Antibody substitutions against a Sporolactobacillus DUF3906 domain-containing protein

The target is a DUF3906 domain-containing protein from Sporolactobacillus: MDLYRFIVSTEEEEIPVVAAAESEEAAFRIADREIQHNFLKKPKITDIALIEKKTIRKTGAGYLIQARKSYE

The starting antibody Fv, with heavy (H:) and light (L:) chains each numbered sequentially: VH: QVQLVQSGAEVKKPGASVKVSCKASGYTFTSKDANWMRQAPGQGLEWMGWIFAGVDFITYADKFQGRVTFTLDTSISTAYMELSRLRSDDTAVYYCARRGFDKEERTRRDIWGQGTLVTVSS VL: DVVMTQSPLSLPVTLGQPASISCRSSQSLVFSEDRSLLHWYLQKPGQSPQLLIYEASNRASGVPDRFSGSGSGTDFTLKISRVEAEDVGVYYCMQTLYVPFTFGQGTKLEIK

Structure prediction before any mutation:
């Protein structure tokens, strides 16, 4: 079991997605499903990239997600 | 029309730093990413990394980790790439690019800046 | 990292004749369907790269129909049905499924 981190692009926006899965193929399907499930209209996925992957050990695994700080 | 305009050519000595700017028109970086590539004279394209607006995500290719910094100034729609501790093999044309989808034409449209030549000479 | 291998690296072609460029990846580039995140760029002399083909087979806007792409997974081909003078330059394949994004070595097309 691994934890997968994606950036998914739709026609409107770029969306980070995290999935736990047994394989890359399963992780891609989960990412697609989560995008489709969370929109009133099914968005067109225009791009996707697997950013990183890590093993989920018995102690767990996670990714820190923060909003970008504004620098002006 | 969407464009990326980069800062002008630079000549640097080994050990110096360079900061290349990439200004977007026709959109803002708050909704888009910026990729950075380089191309040494007579050589192929090399991806340097990726900065993503709206989420605190930056990735650098391992080769540049520790020497390169990407930043965004969304108030002026400008991305920056700073490369430090320059050496002669950093001589290259540096490109910024947006990889994206054009909603009006409903097609993929990748936009590349014109390139910035950085020459590092001893 | 995903290694992208192009062949040939040098491609002299007679004007009006077909050309074919191969790109092979060290791992599958299939996302979820028959979509492979493999793209082709042309860099004309003195210019920035420009997108020709995205997702293996889709022509970008403004690209002539003499350019076509095919393949899926790990093996991809770019074809030019009749080479014209403006087709001179270096062709790159690029994968964008896995960070870091990677390019092939480039194929220099020139008129002989």
């Amino acid at each position: 079991m691994d934890l997968y981190r994606f950036i998914v692009s739709t026609e409107e926006e770029e969306i980070p997605v995290v999935a736990a899965a047994e394989s890359e193929e399963a992780a891609f399907r989960i990412a697609d499903r989560e995008i489709q499930h969370n929109f009133l209209k099914k968005p067109k996925i225009t791009d996707i990239a697997l950013i990183e992957k890590k093993t989920i050990r018995k102690t767990g695994a996670g990714y820190l997600i923060q909003a970008r700080k504004s620098y002006e | 029309q969407v464009q990326l305009v980069q800062s002008g050519a630079e000549v640097k000595k080994p050990g110096a730093s360079v900061k290349v700017s990439c200004k977007a028109s026709g959109y803002t970086f708050t909704s888009k990413d910026a990729n950075w590539m380089r191309q040494a004279p007579g050589q192929g394209l090399e991806w340097m990394g990726w900065i993503f607006a709206g989420v605190d995500f930056i990735t650098y290719a391992d080769k540049f980790q520790g020497r390169v910094t990407f930043t965004l100034d969304t108030s002026i729609s400008t991305a920056y790439m700073e490369l430090s501790r320059l050496r002669s093999d950093d001589t290259a044309v540096y490109y910024c690019a947006r990889r994206g989808f054009d909603k009006e034409e409903r097609t993929r449209r990748d936009i590349w800046g014109q390139g910035t030549l950085v020459t590092v000479s001893s | 990292d995903v290694v992208m291998t192009q062949s040939p690296l040098s491609l002299p072609v007679t004007l009006g004749q077909p050309a074919s460029i191969s790109c092979r990846s060290s791992q599958s580039l299939v996302f979820s369907e028959d979509r492979s995140l493999l793209h082709w760029y042309l860099q004309k002399p003195g210019q920035s790269p420009q997108l020709l083909i995205y997702e293996a087979s889709n022509r970008a806007s403004g690209v002539p129909d003499r350019f076509s792409g095919s393949g899926s997974g790990t093996d991809f081909t770019l074809k030019i049905s009749r080479v014209e003078a403006e087709d001179v330059g270096v062709y790159y394949c690029m994968q964008t499924l896995y960070v870091p994004f990677t390019f092939g070595q480039g194929t220099k097309l020139e008129i002989k």

Nothing here was measured; all structures and binding effects are computational predictions.

Problem 1. Give a verdict on H:V55H: tighter, looser, or the same predicted binding?

Solution. Much looser. H:V55 in CDR-H2 rests against target P16, and with histidine no reliable complex emerges. A larger, more polar ring probably fits this small hydrophobic contact poorly. The starting design remains the current lead.

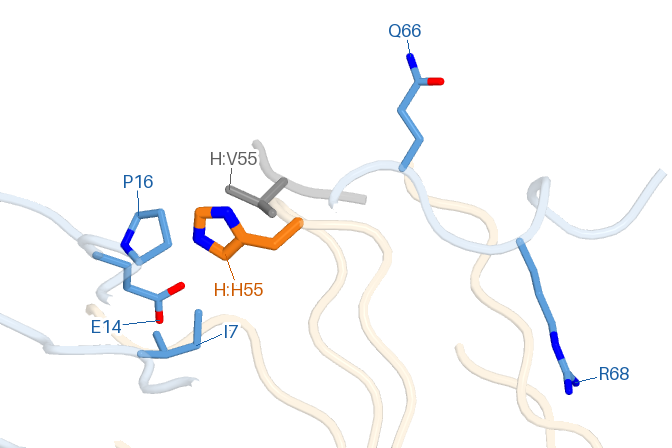
H:V55H, with the old side chain gray, the new one orange, and target residues including E14 and P16 blue. Only one of the repeated predictions is pictured each time, with dashes for its possible hydrogen bonds; the discussion ignores those that don't recur across predictions.

Problem 2. What is the predicted effect of L:L97P on binding?

Solution. Strongly negative. L:L97 in CDR-L3 touches target F28 and forms a backbone hydrogen bond with target L50. The variant cannot be placed confidently, perhaps because proline's rigid ring distorts that backbone pairing.

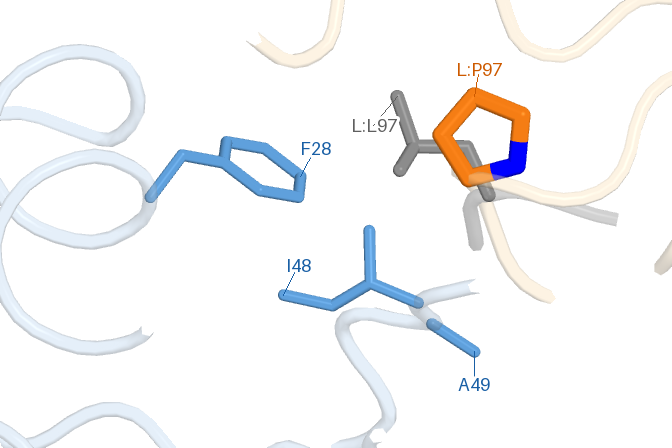
L:L97P near target F28, I48 and A49.

Problem 3. Is the H:F52Y variant predicted to bind less well than the current lead?

Solution. No, it is expected to bind better. Either ring at this CDR-H2 position lies against target I7 and E14. A backbone hydrogen bond to target R68 gives way to a hydrogen bond with target S9, so the added hydroxyl plausibly helps. H:F52Y is carried forward.

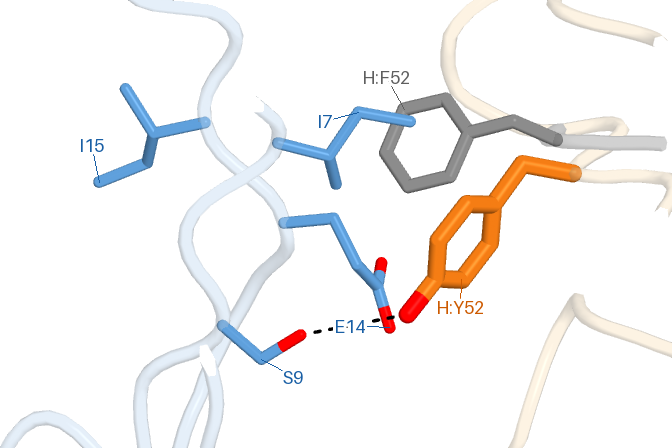
H:F52Y beside target I7, S9 and E14.

Problem 4. Give a verdict on H:G54T, H:F57D and L:L37M together: tighter, looser, or the same modelled binding?

Solution. Tighter. In CDR-H2, H:G54 only grazes target R68, whereas threonine hydrogen-bonds to target E14. H:D57 gives up phenylalanine's contact with target I51, keeps target I7, and forms a salt bridge with target R5. In CDR-L1, L:L37M trades target I48 for D47. The new polar pairings may explain the gain, though this step isolates no substitution. All three join the current lead.

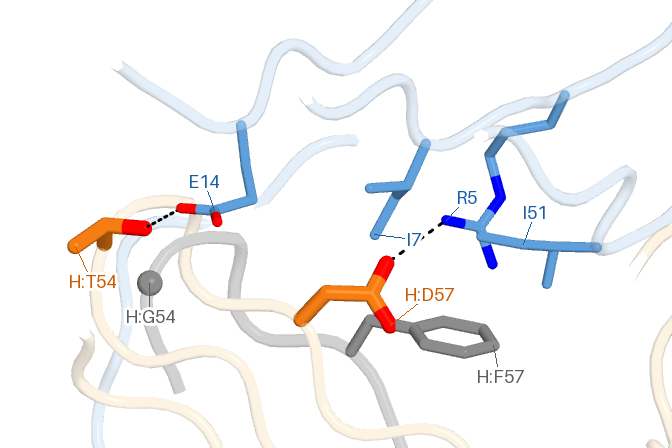
H:F57D and H:G54T with target R5, I7, E14 and I51.

Problem 5. What is the computed effect of L:V30M on binding?

Solution. Neutral. Valine and methionine both merely brush target F28 from CDR-L1, so the extra length seems to add nothing. The current lead keeps valine.

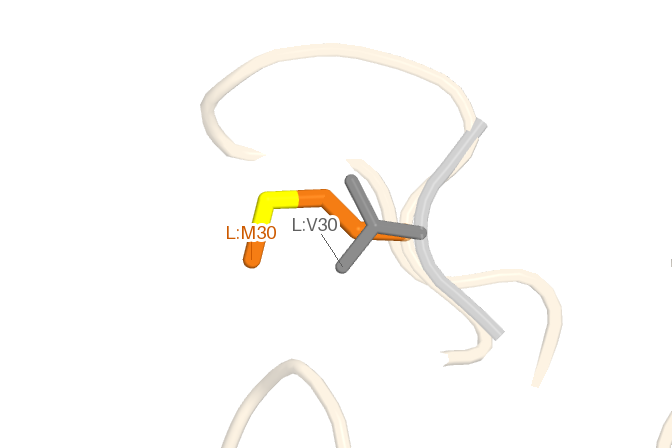
L:V30M, with no target residue near enough to draw.

Problem 6. Is a variant with H:I51L, L:V99F and L:F101M expected to bind less well than the current lead?

Solution. Yes, far less well. In CDR-L3, L:V99 pairs with the backbone of target L50 and touches target I51, while L:F101 covers target A49. H:I51 in CDR-H2 has no steady contact. The variant yields no dependable complex. Disturbed packing along the target strand is plausible, but the three effects cannot be separated.

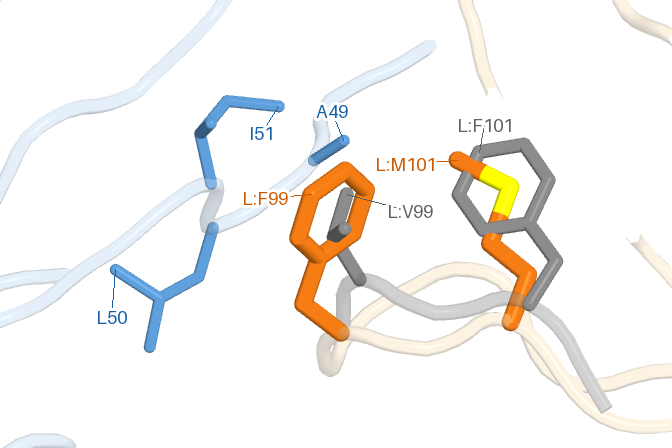
L:V99F and L:F101M along target A49, L50 and I51.

Problem 7. Give a verdict on H:I51L, H:F101H and L:F31V together: tighter, looser, or the same predicted binding?

Solution. Much looser, with no trustworthy bound structure. H:F101 in CDR-H3 lies against target E11, K44 and T46, and L:F31 in CDR-L1 against target F28, D32, I45 and I48. Replacing these broad nonpolar rings probably costs packing, although H:I51L, shared with the previous step, could also contribute.

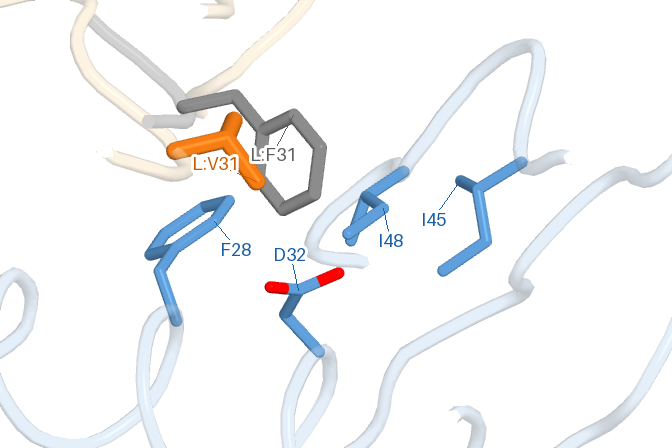
L:F31V among target F28, D32, I45 and I48.

Problem 8. What is the modelled effect of H:D56G on binding?

Solution. Neutral. H:D56 in CDR-H2 touches target A67, while glycine hardly reaches target K69, and H:R108 loses its packing against target D47. The aspartate appears to contribute little, but the current lead is unchanged.

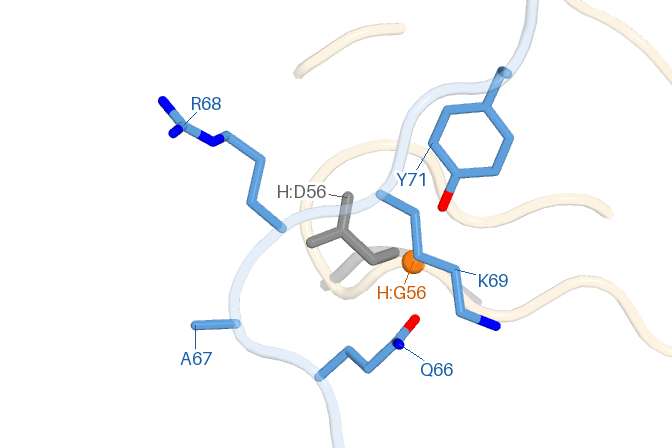
H:D56G near target A67, R68 and K69.

Problem 9. Is a variant with H:D57F, L:V30L and L:S36N predicted to bind less well than the current lead?

Solution. Yes, less well. H:F57 regains target I51 but forfeits the salt bridge to target R5. In CDR-L1, L:L30 skims target F28 as valine does, and neither L:S36 nor L:N36 makes steady contact. The lost charge pair is the likeliest cause, though it is not tested alone here.

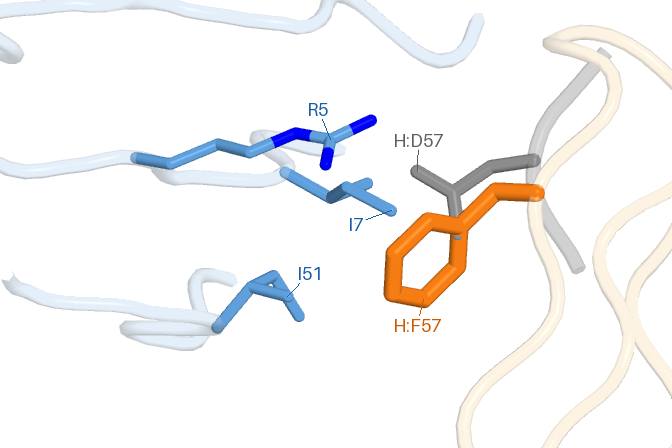
H:D57F beside target R5, I7 and I51.

Problem 10. Give a verdict on L:Y98W: tighter, looser, or the same computed binding?

Solution. Much looser. Both rings pack against target E24, F28 and L50 from CDR-L3, but only tyrosine hydrogen-bonds to that glutamate. H:K103 also loses contact with target E11. A bigger ring apparently cannot make up for the hydroxyl.

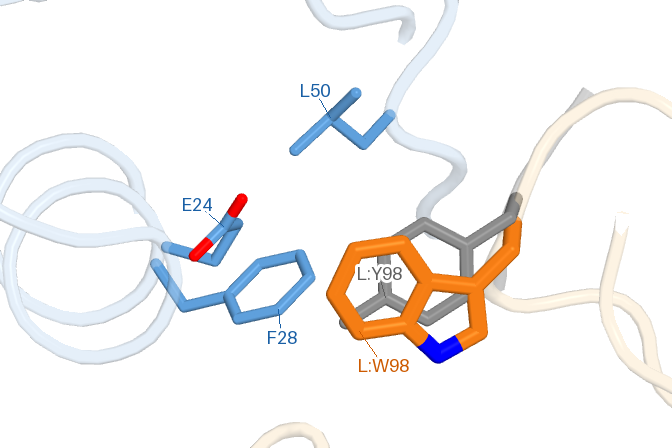
L:Y98W against target E24, F28 and L50.

Problem 11. What is the predicted effect of H:R108T on binding?

Solution. Strongly negative. H:R108 in CDR-H3 hydrogen-bonds to the backbone of target T46 and lies against target D47. Threonine, short and uncharged, probably cannot reach either, and the variant's placement is uncertain.

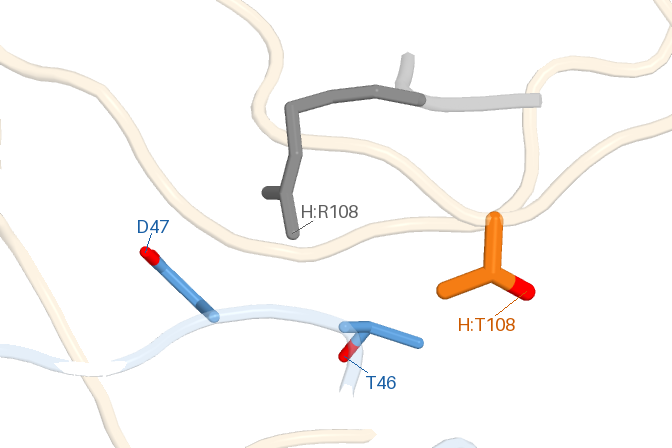
H:R108T overlaid on the current lead's pose, near target T46 and D47.

Problem 12. Is the H:K103Y variant expected to bind less well than the current lead?

Solution. Yes, far less well. H:K103 in CDR-H3 touches target E11 and forms a salt bridge with target E12. Tyrosine gives no convincing complex, suggesting that this acidic loop needs a positive partner.

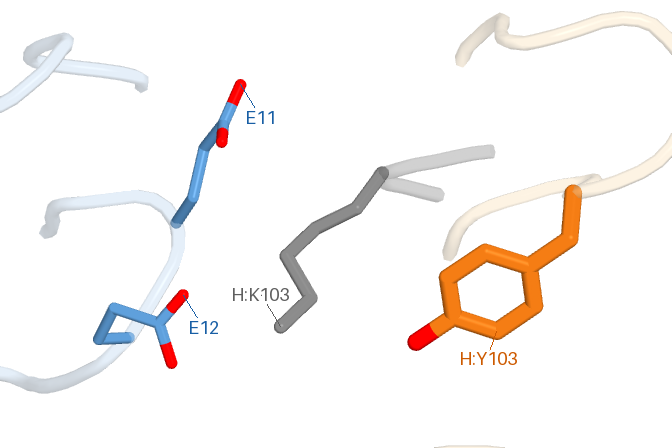
H:K103Y overlaid on the current lead's pose, near target E11 and E12.

Problem 13. Give a verdict on H:D57A: tighter, looser, or the same predicted binding?

Solution. Looser. Alanine loses the salt bridge to target R5 and scarcely reaches target I7. This lone substitution shows that the aspartate contributes. Since phenylalanine keeps that packing in step 9 and its variant still falls behind, charge probably matters more.

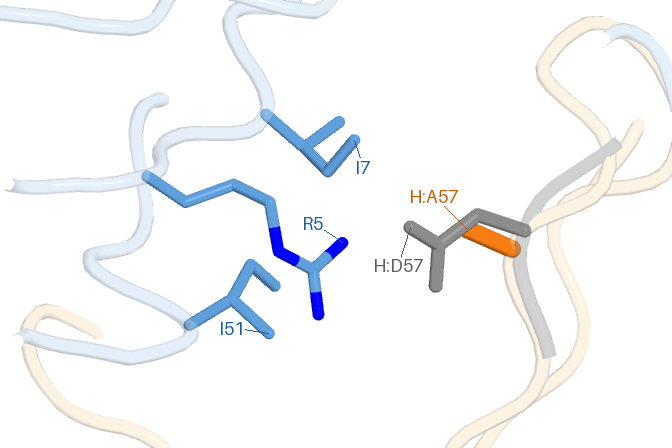
H:D57A beside target R5, I7 and I51.

Problem 14. What is the computed effect of L:R35K on binding?

Solution. Strongly negative. Both residues hydrogen-bond from CDR-L1 to the backbone of target I45, so the local contact does not explain the drop. Elsewhere, H:V55, H:F101 and H:R108 lose packing against target P16, K44 and D47, respectively. Arginine may help seat the wider interface.

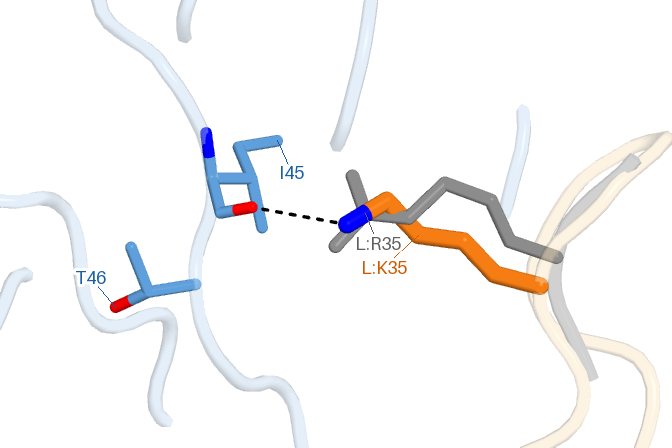
L:R35K near target I45 and T46.

Problem 15. Is a variant with H:Y52F, H:A53R and L:R35K predicted to bind less well than the current lead?

Solution. Yes, far less well. H:F52 keeps target I7 and E14, and H:R53 just grazes target R68, where alanine has no steady contact. L:K35 lacks the hydrogen bond to target I45. The antibody shifts: L:T96 gains a hydrogen bond to target D47, while H:K103 and H:R108 lose packing against target E11 and D47. Given step 14, L:R35K could be enough to explain this.

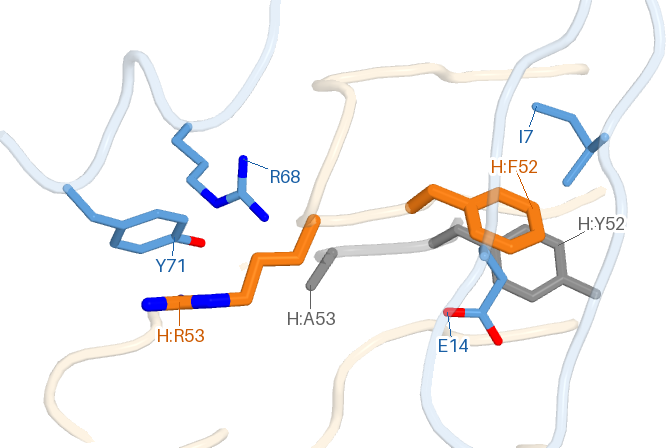
H:Y52F and H:A53R with target I7, E14 and R68.

Problem 16. Give a verdict on L:R35Y: tighter, looser, or the same modelled binding?

Solution. Much looser. Replacing the arginine that bonds to the backbone of target I45 leaves no reliable bound structure. Since lysine also does poorly, the site seems to favor arginine's reach and guanidinium group over charge or bulk alone.

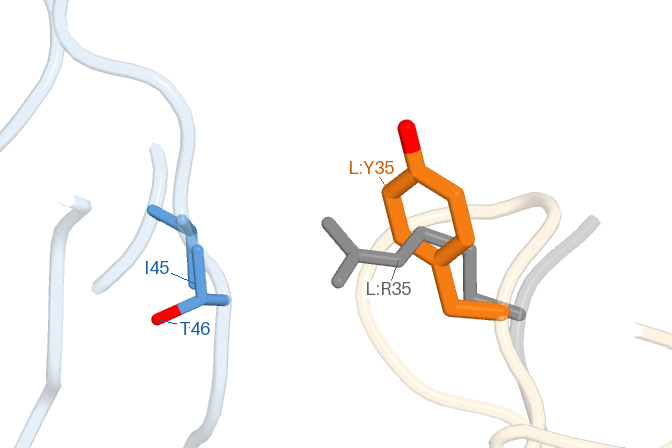
L:R35Y overlaid on the current lead's pose, near target I45 and T46.

Problem 17. What is the predicted effect of H:D56N on binding?

Solution. Neutral. Where aspartate touches target A67, asparagine hydrogen-bonds to its backbone and contacts target R68. These contacts bring no evident benefit, and the substitution is not kept.

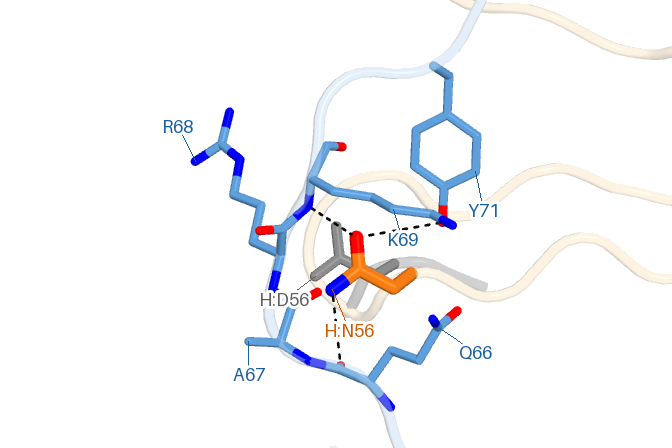
H:D56N near target Q66, A67 and R68.

Problem 18. Is the H:D56F variant expected to bind less well than the current lead?

Solution. No, it is predicted to bind better. Phenylalanine exchanges the contact with target A67 for packing against target Q66 and R68. Glycine and asparagine also remove the charge without helping, so the gain likely comes from laying a broad ring against these long side chains. H:D56F is kept.

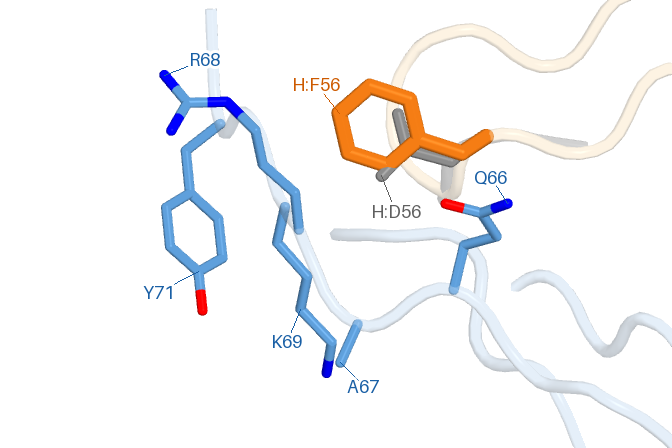
H:D56F near target Q66, A67 and R68.

The best design carries H:F52Y, H:G54T, H:D56F, H:F57D and L:L37M, and is predicted to bind far better than the start: VH: QVQLVQSGAEVKKPGASVKVSCKASGYTFTSKDANWMRQAPGQGLEWMGWIYATVFDITYADKFQGRVTFTLDTSISTAYMELSRLRSDDTAVYYCARRGFDKEERTRRDIWGQGTLVTVSS VL: DVVMTQSPLSLPVTLGQPASISCRSSQSLVFSEDRSMLHWYLQKPGQSPQLLIYEASNRASGVPDRFSGSGSGTDFTLKISRVEAEDVGVYYCMQTLYVPFTFGQGTKLEIK

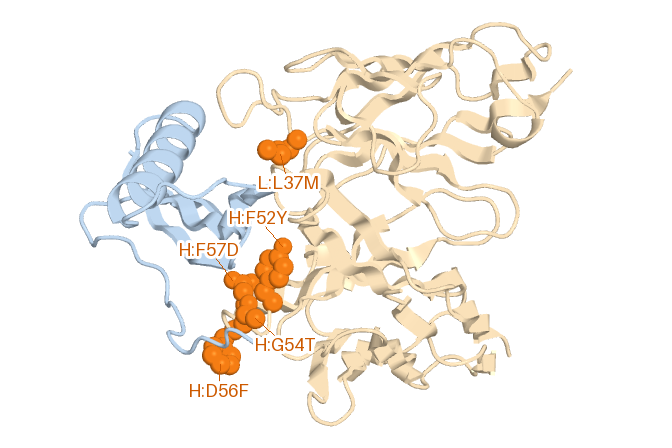
The final complex, with the target pale blue, the binder pale orange, and side chains that differ from the start as orange spheres.

In CDR-H2, the predictions favor a mix of packing and polar pairing: tyrosine at H:52 against target I7, compact valine at H:55 against target P16, phenylalanine at H:56 against target Q66 and R68, and aspartate at H:57 facing target R5. H:T54, which bonds to target E14, and L:M37 are supported only as part of a group.

They also favor positive side chains at H:K103, facing target E12, and at H:R108 and L:R35, reaching the backbone of target T46 and I45. CDR-L3 does best with L:L97 and L:V99 paired to the backbone of target L50, and with the hydroxyl of L:Y98 at target E24. The rings of H:F101, L:F31 and L:F101 look worth keeping, although they change only in combinations. H:W50, on target I7, A49 and I51, and H:R99, paired with target D47, are untested.

The predictions argue against removing the charge pairs, putting proline at L:97 or histidine at H:55, and assuming that a similar residue will serve: both L:R35K and L:Y98W sharply weaken modelled binding.